The target is a PRC-barrel domain-containing protein from an Actinomycetes bacterium.

Target sequence: MRSRPATELLRLPVRLRGIRLGRPIDLLLDPVEWRALGFVVHCGDEGSRFLVFAAADLLEDAIDVSSVLLLLEDVGFYRDRSRSLRDLLGDELRDLLVGPDGSIEALVVERDGVVQRIDPTGVPVEPEHVSTA

Starting nanobody, numbered sequentially along the chain: QVQLQESGGGLVQAGGSLRLSCAASGSFFILLDFGWYRQAPGKEREFVAAISWNGGTKYADSVKGRFTISRDNAKNTVYLQMNSLKPEDTAVYYCAVIVGGPTDAKYWGQGTQVTVSS

Backbone model:
């Protein structure tokens, strides 16, 4: 499985055996190691749940779970220990590239009208032109 | 792992100026909040200034108007410009990554000595 833009992941439905359970509204990041902890999933009238990243099966068209029990109720616990991708995104930080193990493999940033990919060492790489913004 | 290295400390006369640098490596600098702290002999380490990932700043009352924190995301560096220095500013100055409030700091640098003579 390839690394994926976090904003792409946030557009996917969360499913159990083809049945939509909710939609991700945020990705929570470890503020110490800068790894994906998991998704905040909006489940309609049932409110928000937390899906641990390792428990998510990331398909091309969905985020699959094997059990509804993987959608955890204590979202506040995880928010208190994390940084919100939704808060971090803005004019400079456009996206993150998330590896299959939850590692943050690159940042997608915009500086002076140029979109750049920055790897973990902070060294800019060639501009990416595949932005949908 | 974030690694921080302070530089720019030294001996300076009261009323003088000094600029400290904190170089960060091994991390995604632009996502991080940083702080400067100081510890004088026999005293507890105290907060000096903070800068958030989006450029917001906060200062201890004792340094407001004299010290300026800034960051250069392209160079992965945080600065502390210290003007109108006083003998009571004498301390070891540390930079750190802030992971919560100003009192929740990690990945401390080694520190750089600032000595202000009268």
């Amino acid at each position: 499985m390839r690394s994926r833009p976090a904003t792409e992941l946030l557009r996917l439905p969360v499913r159990l055996r083809g049945i939509r359970l909710g939609r991700p509204i945020d990705l929570l990041l470890d503020p110490v190691e800068w790894r994906a902890l998991g998704f905040v999933v909006h489940c309609g009238d049932e409110g928000s749940r937390f899906l641990v990243f390792a428990a998510a099966d990331l398909l091309e068209d969905a985020i699959d779970v094997s059990s509804v029990l993987l959608l955890l109720e204590d979202v506040g616990f995880y928010r208190d220990r994390s940084r919100s991708l939704r808060d971090l995104l803005g004019d400079e930080l456009r996206d993150l590239l998330v590896g299959p193990d939850g590692s943050i493999e690159a940042l997608v940033v915009e500086r002076d009208g140029v979109v750049q990919r920055i790897d973990p060492t902070g060294v800019p790489v060639e501009p990416e032109h595949v932005s949908t913004a | 792992q974030v690694q921080l290295q302070e530089s720019g400390g030294g001996l300076v006369q009261a009323g003088g100026s000094l600029r400290l640098s904190c170089a960060a490596s091994g991390s995604f600098f632009i996502l991080l909040d940083f702080g400067w702290y100081r510890q004088a002999p026999g005293k507890e380490r105290e907060f000096v200034a903070a800068i958030s990932w989006n450029g917001g700043t906060k200062y201890a009352d004792s340094v407001k108007g004299r010290f300026t924190i800034s960051r250069d995301n392209a160079k992965n560096t945080v600065y502390l410009q210290m003007n109108s220095l006083k003998p009571e500013d004498t301390a070891v100055y540390y930079c750190a990554v802030i992971v919560g409030g100003p009192t929740d700091a990690k990945y401390w640098g080694q520190g750089t000595q600032v000595t202000v003579s009268s």

Every structure and binding outcome here comes from computation, not experiment.

Q: Should the nanobody mutant L31→D be considered a predicted gain-of-binding variant?

A: No, predicted binding falls sharply. This CDR1 leucine nestles among target W34, L88, L93 and L107, whereas aspartate yields no reliable docked model. Burying a charge among hydrophobic groups is probably too costly. The starting nanobody remains the parent sequence, which changes only when a mutant improves on it.

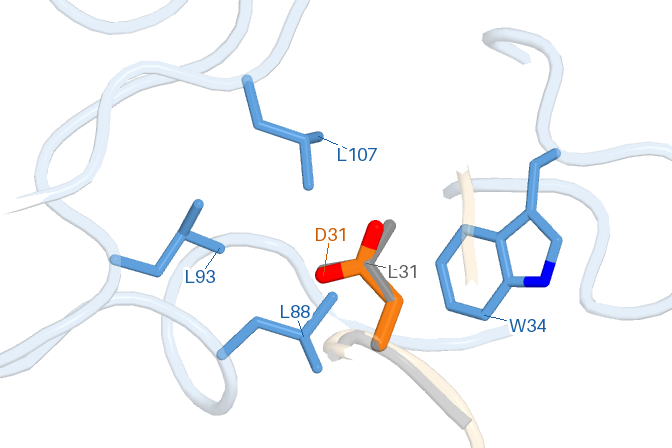
L31→D overlaid on the parent's pose, with the old side chain gray, the new one orange, and target W34, L88, L93 and L107 blue. Each close-up shows one of several predicted models, with close polar atoms joined by dashes; some don't hold up in repeat predictions, and the text doesn't count them.

Q: True or false: relative to the parent sequence, L32→I in CDR1 is predicted to favor binding.

A: False; modelled binding is about the same. Leucine rests against target W34 and isoleucine only grazes it, suggesting that this contact contributes little.

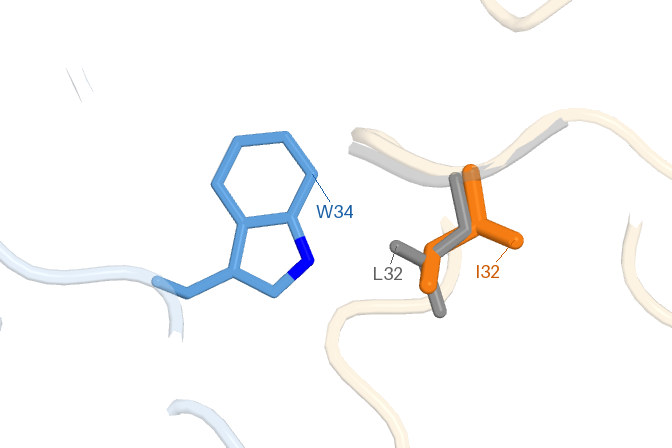
L32→I beside target W34.

Q: What is the expected affinity change for Y107→V in CDR3?

A: None to speak of. Tyrosine lies against target V32, while the smaller valine finds no lasting partner, so that contact seems dispensable.

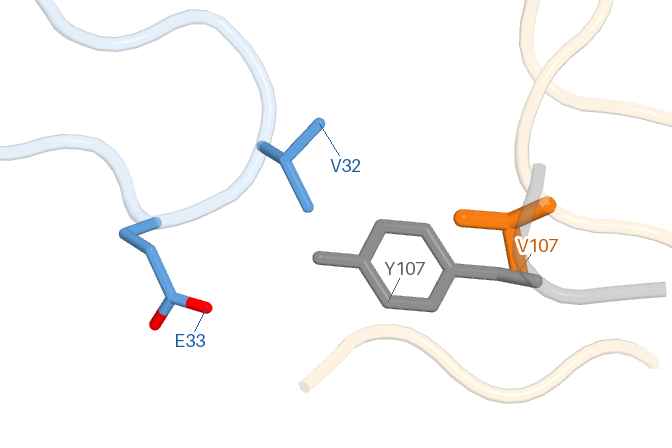
Y107→V near target V32 and E33.

Q: Is I30→S in CDR1 predicted to gain binding?

A: No, the computed loss is large. Isoleucine sits against target L107, and with serine the nanobody cannot be placed with any certainty. A small hydroxyl side chain is probably a poor substitute on this hydrophobic surface.

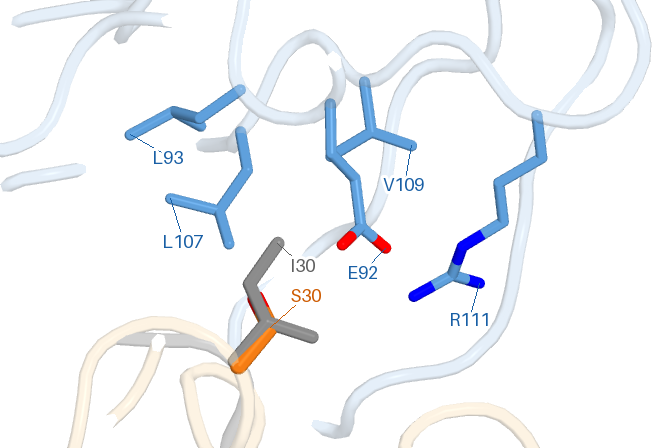
I30→S overlaid on the parent's pose, near target E92, L93, L107, V109 and R111.

Q: True or false: W53→N in CDR2 would favor binding in the model.

A: True, by a wide margin, and this mutant becomes the parent sequence. Tryptophan leans on target D87 and L88; asparagine instead hydrogen-bonds to target R83 and the L88 backbone. A compact amide, able to both donate and accept hydrogen bonds, appears to suit this site better than a bulky ring.

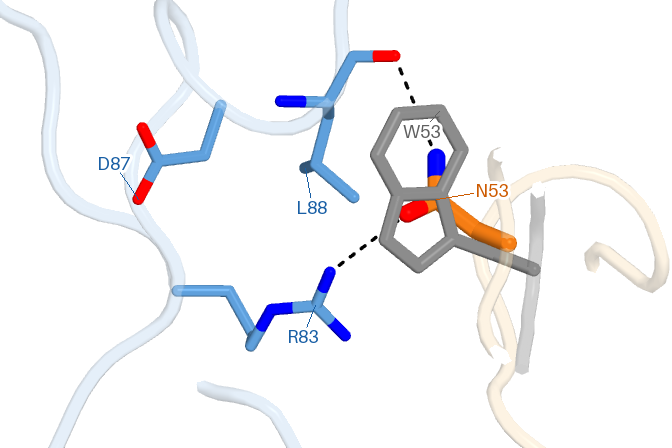
W53→N with target R83, D87 and L88.

Q: How is F28→L in CDR1 expected to change affinity?

A: Hardly at all, so phenylalanine stays. Leucine keeps the contacts with target W34, L107 and P120, loses I104, and adds a backbone-to-backbone hydrogen bond with P120. An aliphatic side chain apparently serves about as well as an aromatic one here.

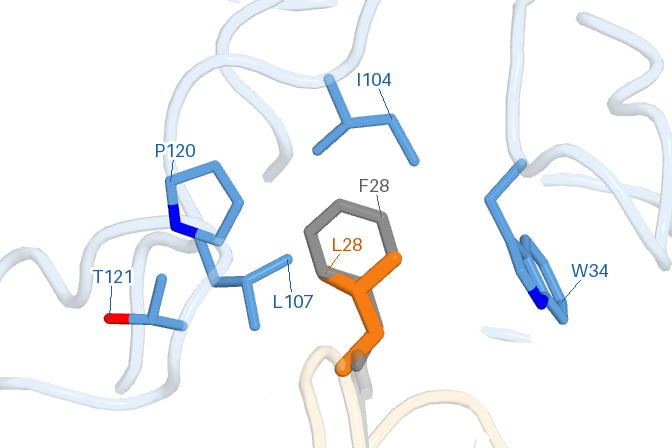
F28→L among target W34, I104, L107, P120 and T121.

Q: Does L31→I count as a predicted gain-of-binding mutation?

A: No, modelled binding is far weaker. Leucine touches target W34, L88 and L107. Isoleucine keeps L107, reaches L93 and hydrogen-bonds through its backbone to target R83, but gives up W34 and L88. Its branch point, closer to the backbone, may fit this hydrophobic cluster poorly.

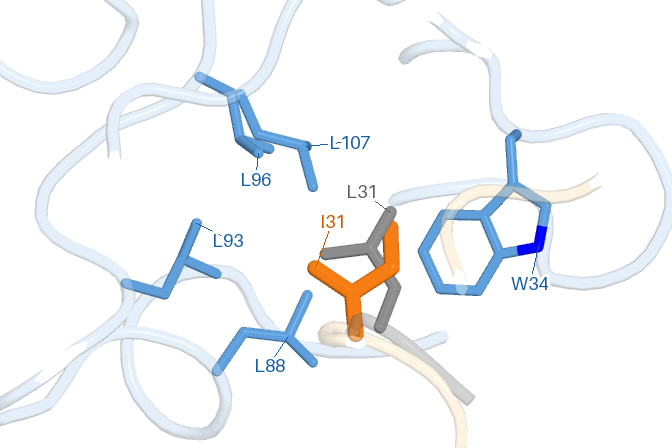
L31→I among target W34, L88, L93, L96 and L107.

Q: True or false: with N53 now in the parent sequence, I30→S is predicted to favor binding.

A: False; it strongly disfavors computed binding again. Isoleucine here lies against target E92 and L93, while the serine mutant gives no trustworthy complex. The hydrogen bonds from nanobody N53 do not seem to make up for the missing hydrophobic bulk.

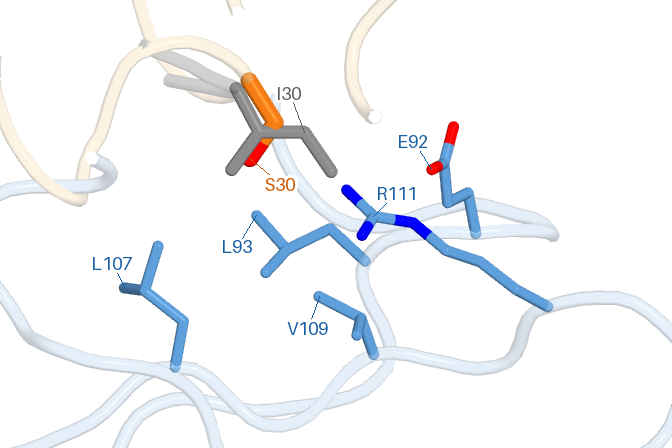
I30→S superimposed on the N53 parent's pose, with target E92, L93, L107, V109 and R111.

Q: What is the expected affinity change for N53→S?

A: A decrease. Serine merely brushes target L88, and the hydrogen bonds to target R83 and the L88 backbone disappear, while several contacts elsewhere rearrange. Polarity alone seems insufficient, as serine is probably too short to bridge both partners.

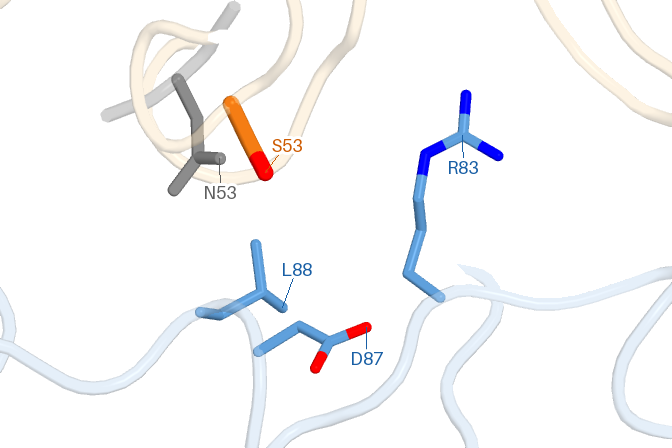
N53→S with target R83, D87 and L88.

Q: Should F28→Q be considered a predicted gain-of-binding variant?

A: No, it loses binding in the model. Glutamine stays against target W34 and hydrogen-bonds to it and to the V32 backbone, but loses the ring's contacts with target I104, L107 and P120. The nanobody shifts, and its L31 and L32 leave target W34. The new hydrogen bonds apparently do not repay the lost hydrophobic packing.

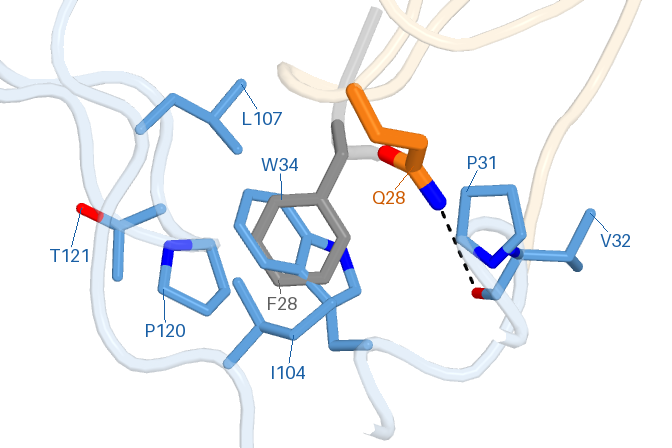
F28→Q near target V32, W34, I104, L107 and P120.

Q: True or false: I30→L is expected to favor binding.

A: True, and the mutation joins the parent sequence. Isoleucine contacts target E92 and L93, whereas leucine settles against target L107, and nanobody framework residue N73 now meets target E92. The two side chains are isomers, so the benefit probably comes from shape.

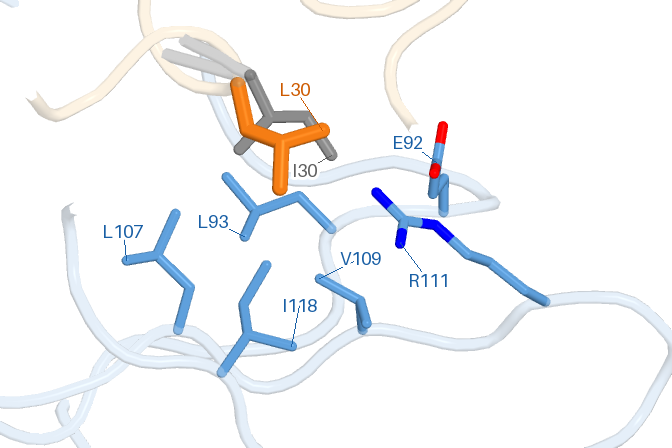
I30→L near target E92, L93, L107 and V109.

Q: What affinity change is predicted for L30→M?

A: A large decrease. Methionine keeps target L107 and adds E92, L93 and V109, so its own contacts do not explain the result. Elsewhere, nanobody N53 loses its hydrogen bond to the target L88 backbone, and nanobody N73 leaves target E92. Accommodating the longer side chain may disturb those interactions.

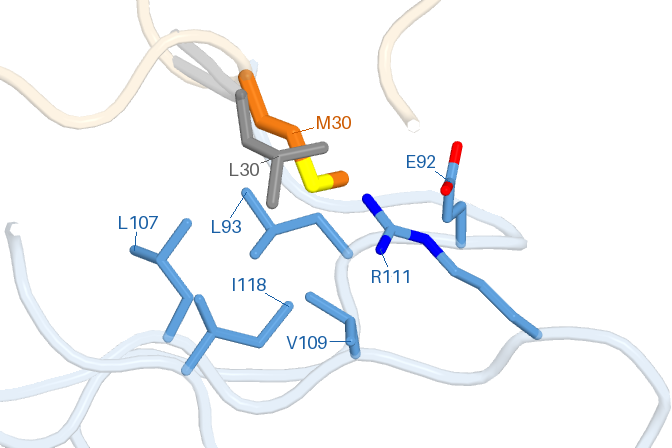
L30→M among target E92, L93, L107 and V109.

Q: Is D33→L in CDR1 predicted to gain binding?

A: No, the computed effect is neutral. Aspartate forms a salt bridge with target R83, while leucine simply rests against that arginine. Nanobody N54 also gains hydrogen bonds to the target backbone at D87 and L88, which may help offset the lost charge pair.

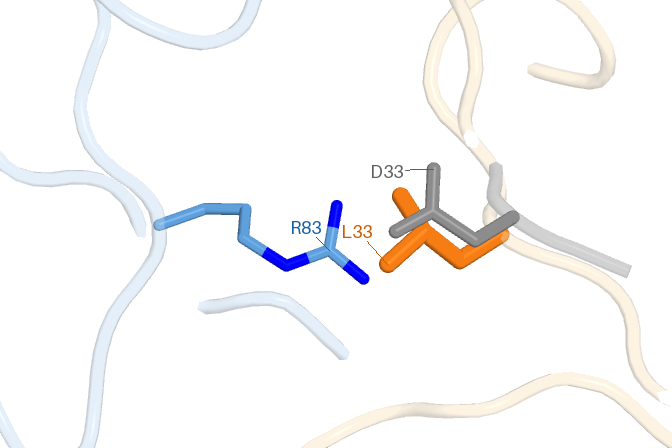
D33→L beside target R83.

Q: True or false: G100→L in CDR3 would favor modelled binding.

A: True, and this mutation is carried forward. Glycine has no persistent partner, whereas leucine reaches target P31, R81 and S82. Nanobody N54 also picks up a hydrogen bond to the target D87 backbone. The added side chain likely helps by covering surface that glycine cannot reach.

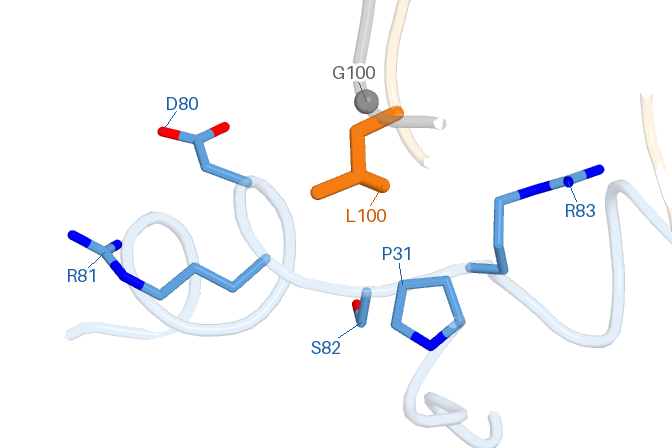
G100→L near target P31, D80, R81, S82 and R83.

Q: What is the expected affinity change for L30→W?

A: A steep decrease. In the current parent sequence, leucine fits against target E92, L107 and V109, while tryptophan leaves no dependable bound arrangement. Its rigid double ring is probably too large for the space.

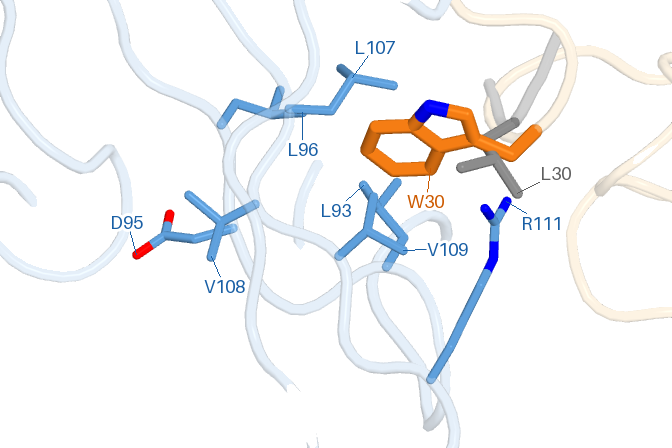
L30→W overlaid on the parent's pose, near target L93, L96, L107, V109 and R111.

Q: With L30 and L100 in the parent sequence, is L31→I a predicted gain-of-binding variant?

A: No, predicted binding drops again, though less severely. Isoleucine retains target W34 and L107 but loses L88. That contact is missing from both isoleucine mutants, which suggests that reaching it is part of leucine's advantage.

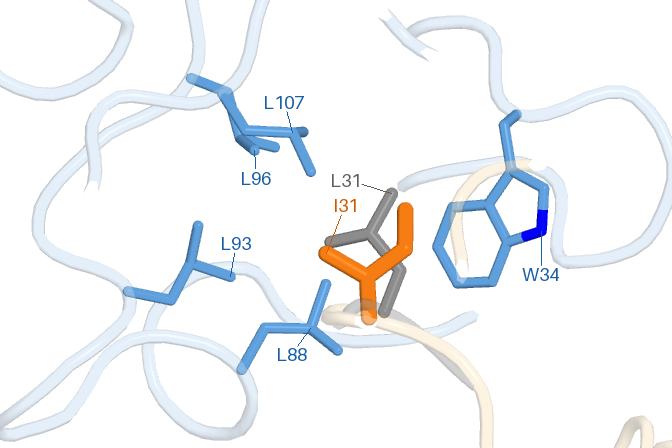
L31→I in the later parent, with target W34, L88, L93, L96 and L107.

Q: True or false: D33→N is predicted to favor binding.

A: False; computed binding is essentially unaffected. The salt bridge with target R83 dwindles to a faint contact, while the backbone of nanobody L31 gains a hydrogen bond to that arginine. As with leucine at position 33, the negative charge appears replaceable.

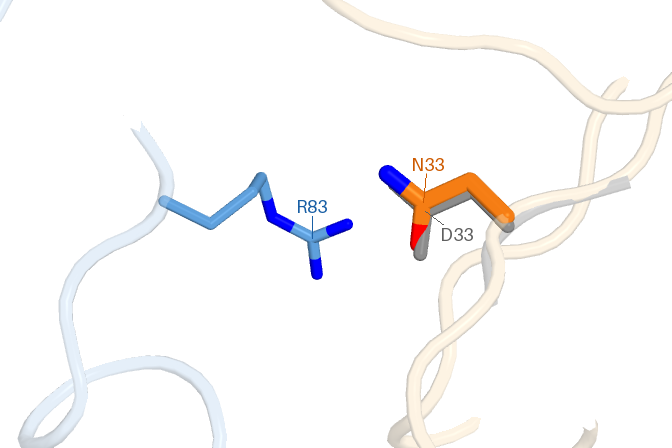
D33→N beside target R83.

Q: How is K106→A in CDR3 expected to change affinity?

A: Not appreciably, so lysine stays. It only skims target V32, and alanine makes no consistent contact, so there is probably little to lose.

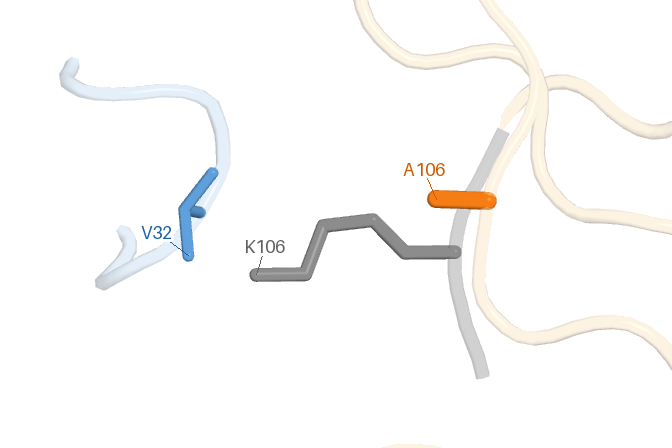
K106→A near target V32.

The best design carries W53→N, I30→L and G100→L. It is predicted to bind far better than the starting nanobody, and its interface is modelled with confidence.

Final sequence: QVQLQESGGGLVQAGGSLRLSCAASGSFFLLLDFGWYRQAPGKEREFVAAISNNGGTKYADSVKGRFTISRDNAKNTVYLQMNSLKPEDTAVYYCAVIVLGPTDAKYWGQGTQVTVSS

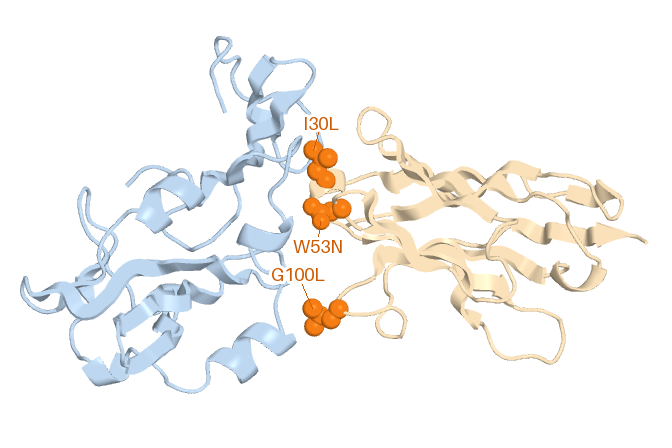
The final complex, with the target pale blue, the nanobody pale orange, and the side chains from I30→L, W53→N and G100→L as orange spheres.

For this target, the predictions favor a hydrophobic CDR1 of closely matched shape. That means leucine at nanobody position 31 against target W34, L88 and L107, and leucine at 30 against target E92, L107 and V109. Position 28 takes phenylalanine or leucine against target W34 and P120. Beyond CDR1, they favor asparagine at 53, hydrogen-bonding to the target L88 backbone, and leucine at 100, covering target P31, R81 and S82. Nanobody positions 32, 33, 106 and 107 tolerate the mutations tried, without benefit.

The predictions argue against polar or charged side chains at nanobody positions 28, 30 and 31, and against tryptophan or serine at 53. Hydrophobicity alone is not enough, since methionine or tryptophan at 30 and isoleucine at 31 all weaken modelled binding.